User: The target is a bacterial ASCH domain-containing protein.

Target sequence: MSETETARSSESYWADFLSETGRAEDTPLYDVFHFDDNERDADELAALVLRGTKRATASLQCEYGDDSKRAPMPGDLSVVTTWAGAPVCIIETTAVDVTGFDDVDEDFAAAEGEGDGSLRHWREVHEAYFGRVCERLGREPSDGMPVVCERFRVVYPER

Starting minibinder sequence: SELLEAFARYMESMQKLNKKQMARLGKALEEDPTDENREAYDRAQARQEENYGYALERYEAVAQ

Predicted complex (target, then binder):
């Protein structure tokens, strides 16, 4: 099975999902993406999602709009890939909340499932990561910066 | 429905954050009425209206 998984494009993977789950051919695909900004973390986080440990993800609101995709919304379907672009799973967005960085709570941090699942760890990691995102976008980070708090479930492969 | 409830919470979270943002930017503009602060206020307002409009449109479509 590993050769089939590594050989498949996200396009082919998406088509198989639609066919195998009985969804319409014109079902919207929101995004094909990997997590984080490096190979190790991208692959580790994708594995956490597939295992059910990672059930949420956070991004900056300023990453969306203008020349970029719109922010995720409940019901959106996305393909999660490795850093190299190999499909890992498909997730469905189940909830989205927009809140200030300082207002992200323990419950959401636990749902992200990263590290020990604590809010303290979440803040440390995301302060560093969002700092790099802000630098790339030419923006100044702030404690009140809007964070898109997305919750999701794996819908493919089926358990 | 579960999806309608999720959209409602999403729109509520947007409104809550938007209100805080406009209060902050409005105060900054009042205290220092530069073109930069005016533009920041206007851009934030326009983006908020756009984001909320998209969410509302999707909510109404699901509620049909």
């Amino acid at each position: 099975m590993s050769e089939t998984e590594t050989a498949r494009s996200s396009e082919s993977y998406w088509a198989d999902f639609l066919s195998e789950t009985g969804r319409a051919e014109d079902t919207p695909l929101y995004d094909v993406f990997h997590f984080d900004d490096n190979e190790r973390d991208a692959d580790e986080l994708a594995a956490l999602v597939l295992r059910g440990t990672k059930r949420a993800t956070a991004s900056l609101q300023c990453e969306y709009g203008d020349d970029s995709k719109r922010a995720p919304m409940p019901g959106d379907l996305s393909v999660v890939t490795t850093w190299a672009g190999a499909p890992v799973c498909i997730i469905e967005t189940t909830a989205v909340d927009v809140t200030g960085f300082d207002d992200v709570d323990e419950d959401f941090a636990a749902a992200e499932g990263e590290g020990d699942g604590s809010l303290r760890h979440w803040r440390e990691v995301h302060e560093a990561y969002f700092g790099r995102v802000c630098e790339r976008l030419g923006r100044e980070p702030s404690d009140g910066m809007p964070v898109v708090c997305e919750r999701f479930r794996v819908v493919y492969p089926e358990r | 429905s579960e999806l309608l409830e999720a959209f409602a919470r999403y729109m509520e979270s947007m409104q809550k954050l938007n209100k805080k943002q406009m209060a902050r930017l409005g105060k900054a503009l009042e205290e220092d009425p530069t073109d930069e602060n005016r533009e920041a206020y206007d851009r934030a307002q326009a983006r908020q209206e756009e984001n909320y409009g998209y969410a509302l449109e999707r909510y109404e479509a699901v509620a049909q």

Every structure and effect on binding discussed here comes from computation, not experiment.

What would you expect changing binder arginine 47 to asparagine to do to binding?

Expert: Probably strengthen it. Arg47, on the binder's second helix, sits near the target's Arg139, pairing two positive charges. Asparagine makes no persistent contact here, so the gain likely comes from relieving repulsion. This variant becomes the reference, the design that substitutions are made in and compared with.

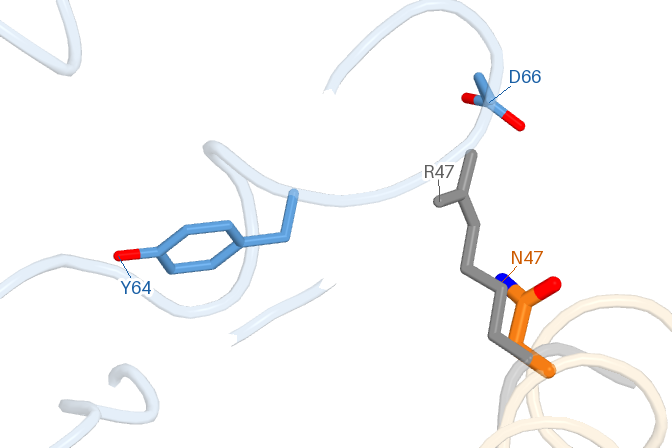
Arginine 47 to asparagine near target Tyr64 and Asp66, with the old side chain gray, the new one orange and target residues blue. Here and below, any dashes link polar atoms that lie close in one sampled model; the discussion ignores those that don't recur across predictions.

User: Assess whether alanine 55 to glutamate, together with arginine 58 to threonine, damages binding.

Expert: It does; predicted binding suffers badly. Binder Ala55 grazes target Met73, while Arg58 rests on that methionine and forms a salt bridge with target Asp76. The variant cannot be placed reliably on the target. Losing the bridge or putting a charge beside methionine could each be responsible. The reference stays.

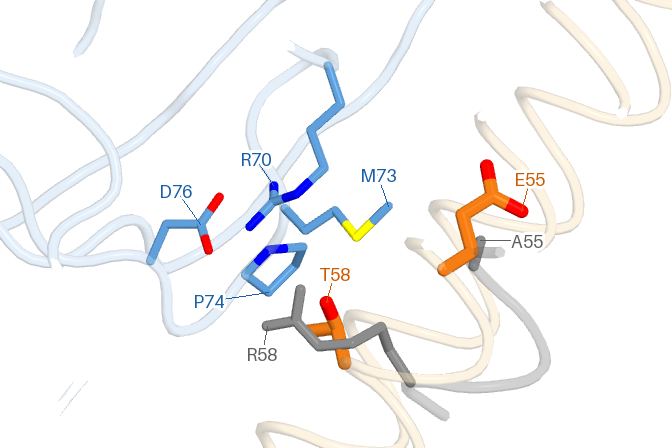
Arginine 58 to threonine and alanine 55 to glutamate, with target Arg70, Met73, Pro74 and Asp76.

User: Any binding benefit from leucine 17 to tyrosine?

Expert: None. It is a predicted liability and is dropped. Leu17, on the binder's first helix, lies against target Val98 and Pro146. Tyrosine also reaches target Thr99 and Gly100, but binder Tyr10 loses its contact with Val98. The bulky ring may disturb the fit of the helix.

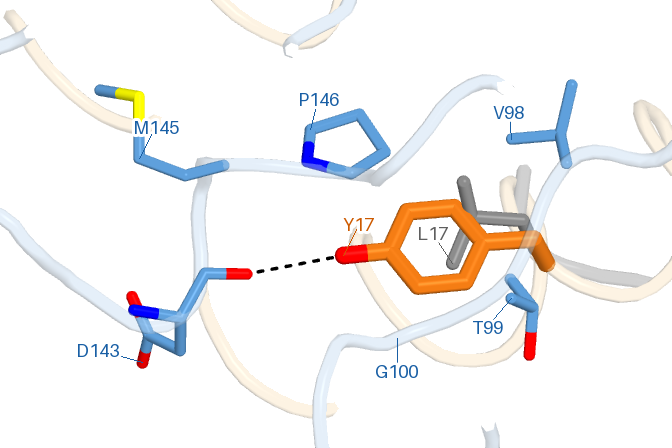
Leucine 17 to tyrosine, with target Val98, Thr99, Gly100 and Pro146.

User: Does the variant with alanine 6 to tyrosine and serine 13 to leucine bind more tightly than the reference?

Expert: No, far less tightly in the prediction, so neither is kept. Binder Ala6 touches target Pro74, and binder Ser13 sits against target Asp97 while hydrogen bonding to the Val98 backbone. No dependable bound structure emerges for the variant. Both replacements are larger, and leucine lacks a hydroxyl, but their effects cannot be separated.

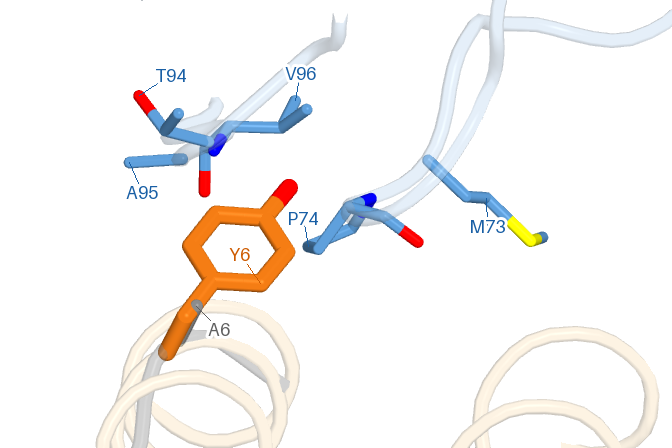
Alanine 6 to tyrosine, overlaid on the reference pose, with target Met73, Pro74 and Val96.

User: Should arginine 58 to tyrosine be avoided?

Expert: Not necessarily; it is predicted to be neutral. Tyrosine keeps the contact with target Met73 and gives up the salt bridge to Asp76. In exchange, it packs against and hydrogen bonds to target Arg70, where arginine faces a like charge. These effects may cancel, and the reference keeps Arg58.

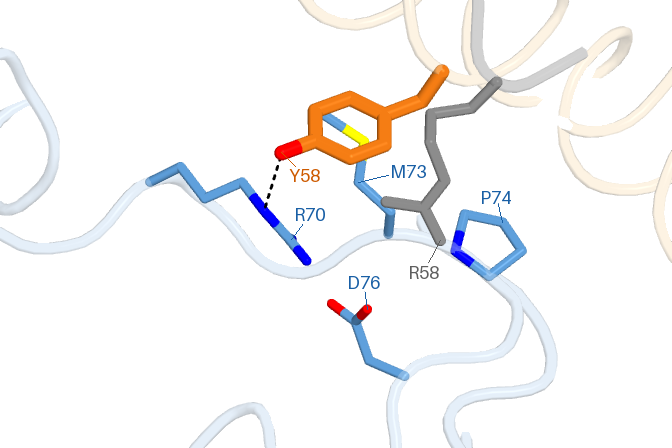
Arginine 58 to tyrosine, with target Arg70, Met73 and Asp76.

User: What would you expect from serine 13 to tryptophan?

Expert: Probably much weaker binding, so serine stays. The variant has no trustworthy placement on the target. Serine lies close enough to target Asp97 and the Val98 backbone that a large indole ring plausibly has no room.

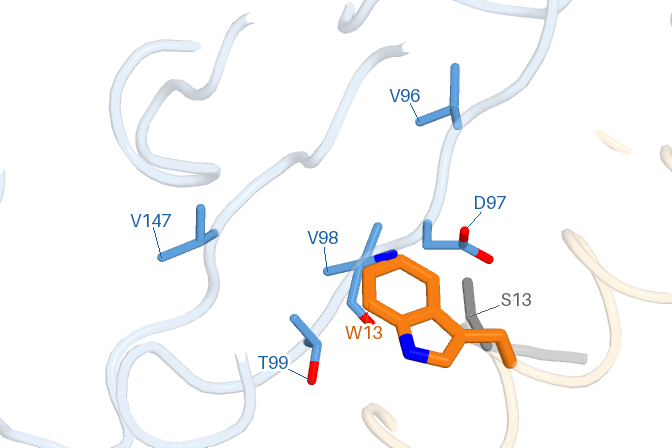
Serine 13 to tryptophan, overlaid on the reference pose, with target Val96, Asp97 and Val98.

User: Assess whether phenylalanine 7 to leucine plus alanine 55 to proline harms binding.

Expert: It does; computed binding falls sharply, and the pair is discarded. In the reference, binder Phe7 covers target Met73 and Pro74, and binder Ala55 just brushes Met73. The variant's bound arrangement is uncertain. Proline may disrupt the second helix because it lacks a backbone amide hydrogen, though this pair does not isolate it.

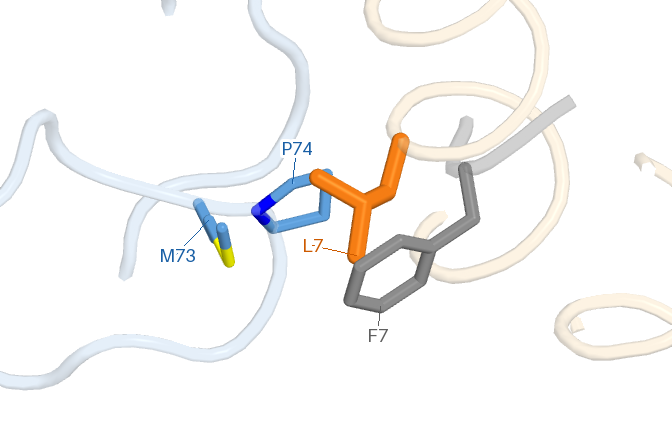
Phenylalanine 7 to leucine, overlaid on the reference pose, with target Met73 and Pro74.

User: Any benefit from serine 13 to histidine?

Expert: None. It is a large predicted liability. Histidine retains serine's contact with target Asp97 and a hydrogen bond to the Val98 backbone. However, binder Tyr10 trades target Val98 for Pro74, binder Leu17 loses target Pro146, and binder Ala55 settles against target Met73. This suggests that the larger residue shifts the whole binder. Ser13 stays.

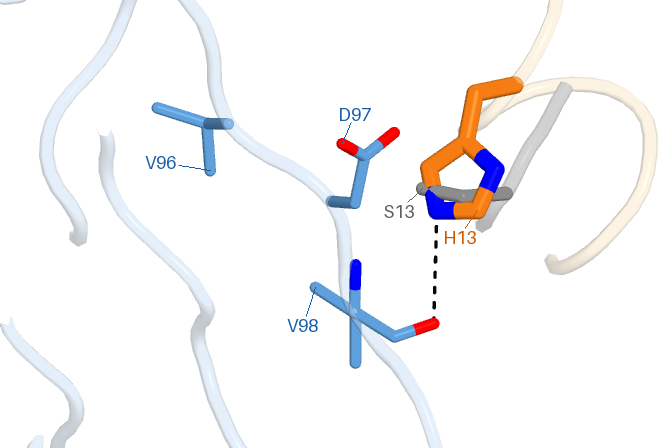
Serine 13 to histidine, with target Val96, Asp97 and Val98.

User: Does the leucine 17 to alanine variant bind more tightly than the reference?

Expert: Yes, it is predicted to bind far more tightly. Alanine keeps target Val98 and touches Thr99 in place of Pro146. Its binder neighbors gain too: Ser13 packs against target Val98, Asn18 hydrogen bonds to target Gln61, and Gln21 meets target Pro146. The smaller side chain seems to let the first helix sit closer. This becomes the reference, carrying Asn47 and Ala17.

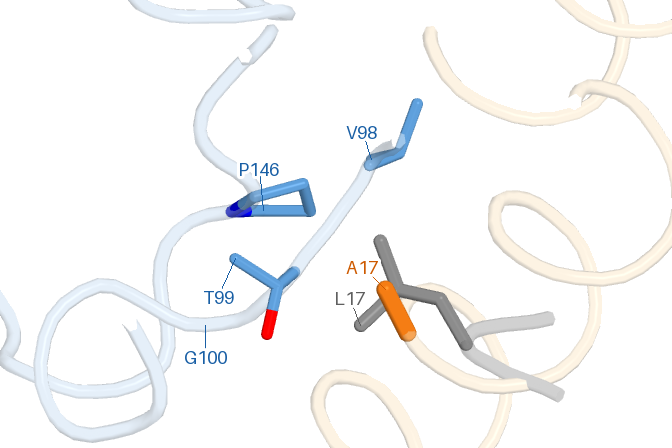
Leucine 17 to alanine, with target Val98, Thr99 and Pro146.

User: Should tyrosine 54 to arginine be avoided?

Expert: Not necessarily; modelled binding is about the same. Both side chains lie against target Arg70, and arginine adds a hydrogen bond to the backbone of target Ser68. Bringing two positive groups together may offset that bond. The reference retains Tyr54.

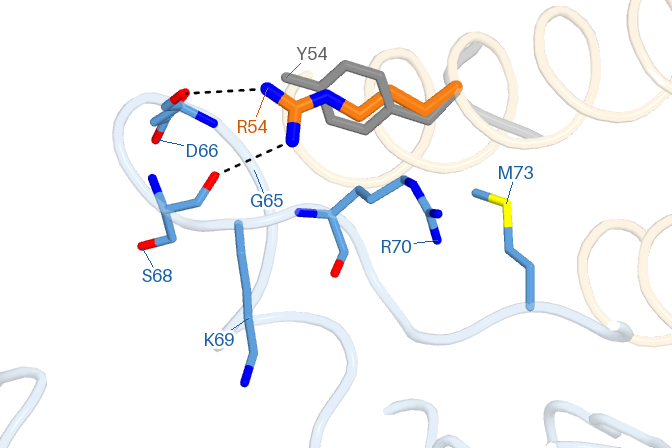
Tyrosine 54 to arginine, with target Ser68, Lys69 and Arg70.

User: What would alanine 6 to serine with glutamate 50 to tryptophan do to binding, if anything?

Expert: Probably nothing. Serine touches target Pro74 as alanine does. Binder Glu50 lies on target Gly65 and Asp66, hydrogen bonding to the Asp66 backbone despite their like charges. Tryptophan removes both the bond and the charge, and reaches target Arg70. Nearby, binder Asn51 and Tyr54 gain packing, while binder Ser13 loses its packing on target Val98. The changes appear to balance, and neither substitution is kept.

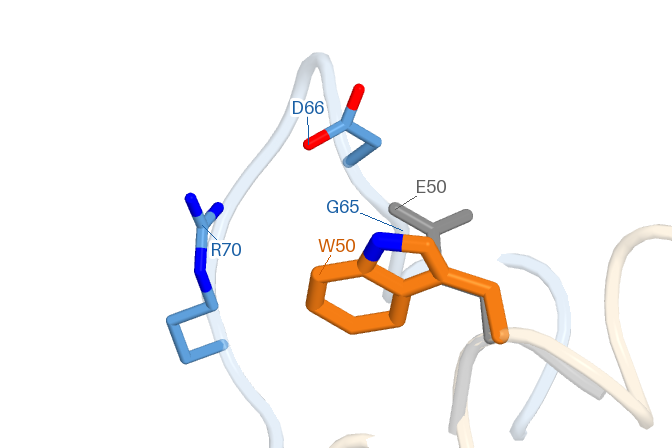
Glutamate 50 to tryptophan, with target Gly65, Asp66 and Arg70.

User: Assess whether glutamate 50 to histidine damages binding.

Expert: It doesn't; predicted binding is stable. Histidine stays against target Gly65 and Asp66 and hydrogen bonds to both, without glutamate's negative charge. Binder Arg58, however, loses its salt bridge to target Asp76, which may cancel any advantage. The reference is unchanged.

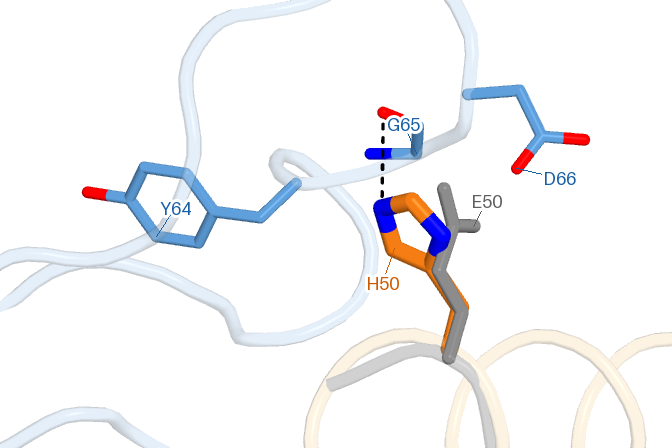
Glutamate 50 to histidine, with target Tyr64, Gly65 and Asp66.

User: Any gain from methionine 14 to leucine?

Expert: None. Binding is expected to weaken, so methionine stays. Both residues contact target Val98, but with leucine, binder Ala17 leaves target Thr99, binder Arg24 loses its salt bridge to target Asp102, and binder Asn51 leaves target Gln61. Flexible, unbranched methionine may allow a fit that a branched chain disturbs.

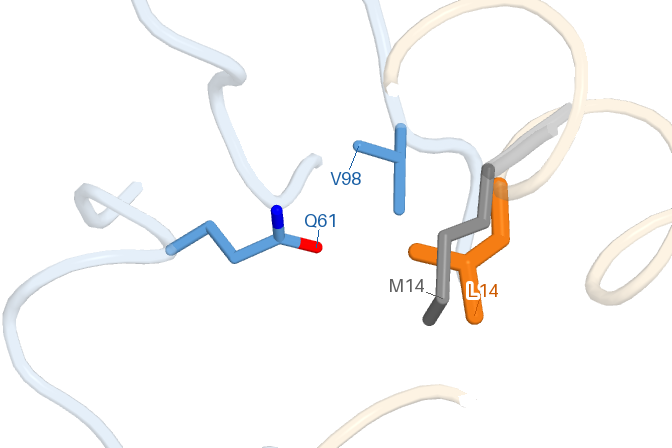
Methionine 14 to leucine, with target Gln61 and Val98.

User: Does the arginine 43 to leucine variant hold the target more tightly than the reference?

Expert: No, about as tightly, by prediction. Binder Arg43 leans on target Arg139 despite their shared charge, whereas leucine hardly reaches it. Less repulsion probably comes at the price of less packing, and the substitution is not adopted.

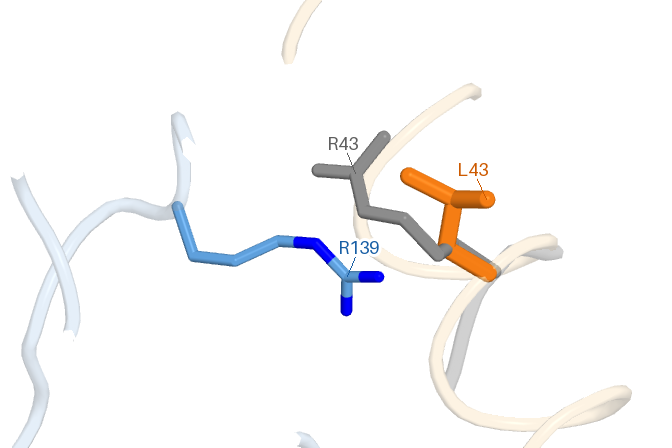
Arginine 43 to leucine, with target Arg139.

User: Should alanine 17 to glycine combined with arginine 24 to lysine be avoided?

Expert: Yes, predicted binding drops, and the reference stands. Glycine gives up alanine's packing on target Val98 and Thr99, only skimming the surface. Lysine loses arginine's salt bridge to target Asp102 and most of its contact with Gly144. Binder Ser13 also stops packing against Val98. Either substitution could be responsible, and glycine may additionally loosen the helix.

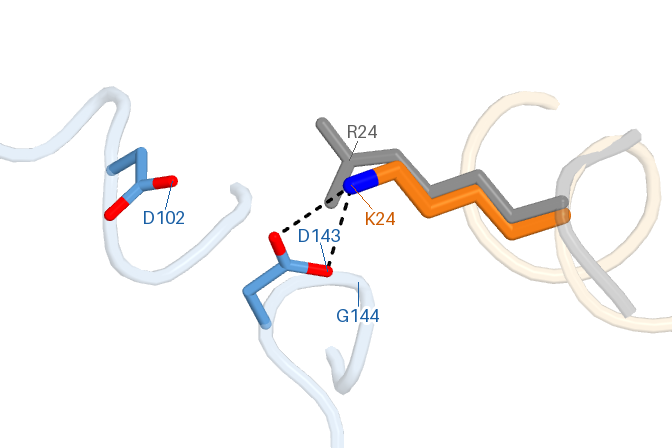
Arginine 24 to lysine, with target Asp102, Asp143 and Gly144.

User: What would you expect methionine 14 to valine to do?

Expert: Probably weaken binding greatly, so it is not kept. Valine still touches target Val98, but as with leucine, the binder loses contacts with target Thr99, Asp102 and Gln61. Binder Tyr10 gains target Pro74. The contacts don't explain why valine fares worse than leucine; its shorter reach and lower helix propensity may matter.

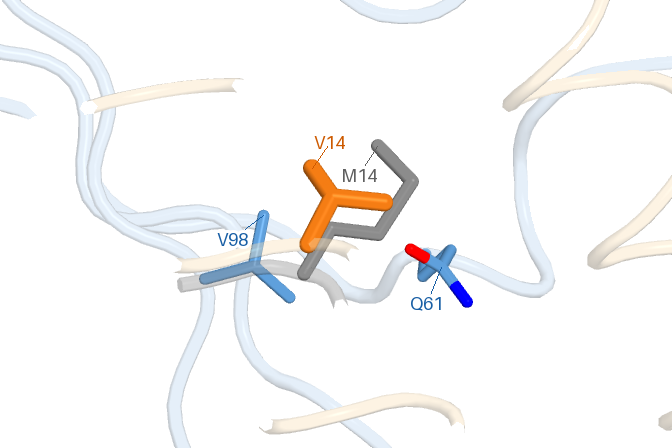
Methionine 14 to valine, with target Gln61 and Val98.

User: Assess whether phenylalanine 7 to leucine with glutamine 21 to tyrosine damages binding.

Expert: It doesn't; predicted binding improves, and both enter the reference. Leucine preserves phenylalanine's contacts with target Met73 and Pro74. Where glutamine meets only target Pro146, tyrosine spreads across Gly144, Met145 and Pro146. That broader packing is a plausible cause, although neither substitution appears alone. Leucine's tolerance here also points toward proline as the problem in the earlier pair.

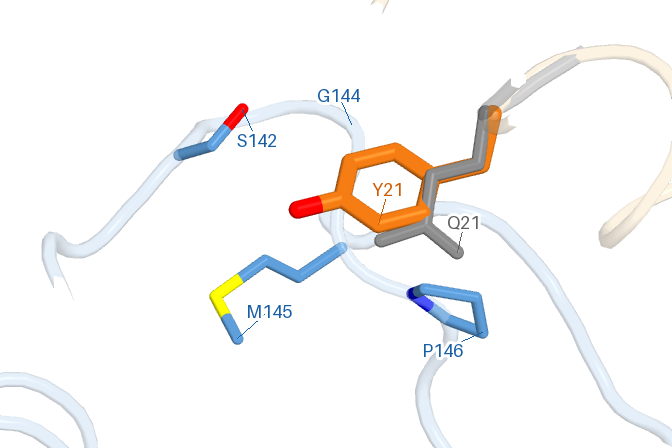
Glutamine 21 to tyrosine, with target Gly144, Met145 and Pro146.

User: Which design ranks best overall?

Expert: The one combining phenylalanine 7 to leucine, leucine 17 to alanine, glutamine 21 to tyrosine and arginine 47 to asparagine. It is predicted to bind far better than the starting design, with a confidently modelled interface.

Final sequence: SELLEALARYMESMQKANKKYMARLGKALEEDPTDENREAYDRAQANQEENYGYALERYEAVAQ

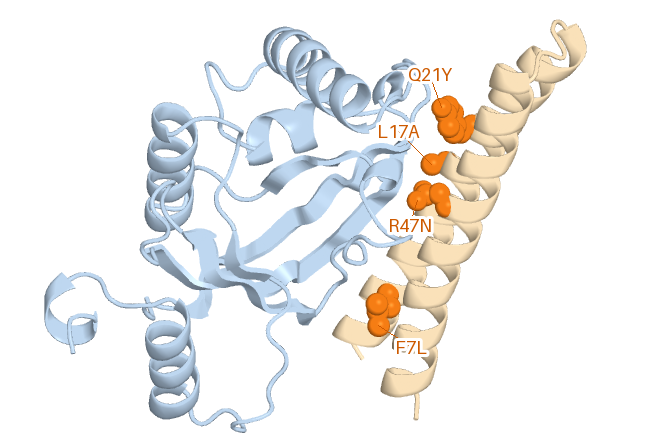
The final complex, with the target pale blue, the binder pale orange and side chains that differ from the start as orange spheres.

User: What does this target want from a binder?

Expert: The predictions favor a closely fitting first helix. Binder Leu3, Ala6, Leu7 and Tyr10 supply largely nonpolar cover for target Met73 and Pro74. Around target Val98, shape appears decisive: serine at binder position 13, unbranched methionine at 14 and alanine at 17 fare best. Further along, the favored design lays Tyr21 across target Gly144 to Pro146, pairs Lys20 with target Asp103, and keeps Arg24, now hydrogen bonded to target Ser142.

On the binder's second helix, the predictions prefer neutral asparagine to arginine at 47; in the final design it hydrogen bonds to the target's Tyr64 backbone. Positions 43, 50, 54 and 58 each accept an alternative without gain.

They disfavor bulk at 13 or 17 and branching at 14. Proline or glutamate at 55, threonine at 58, tyrosine at 6, glycine at 17 and lysine at 24 also warrant caution, though each appears only in a paired substitution.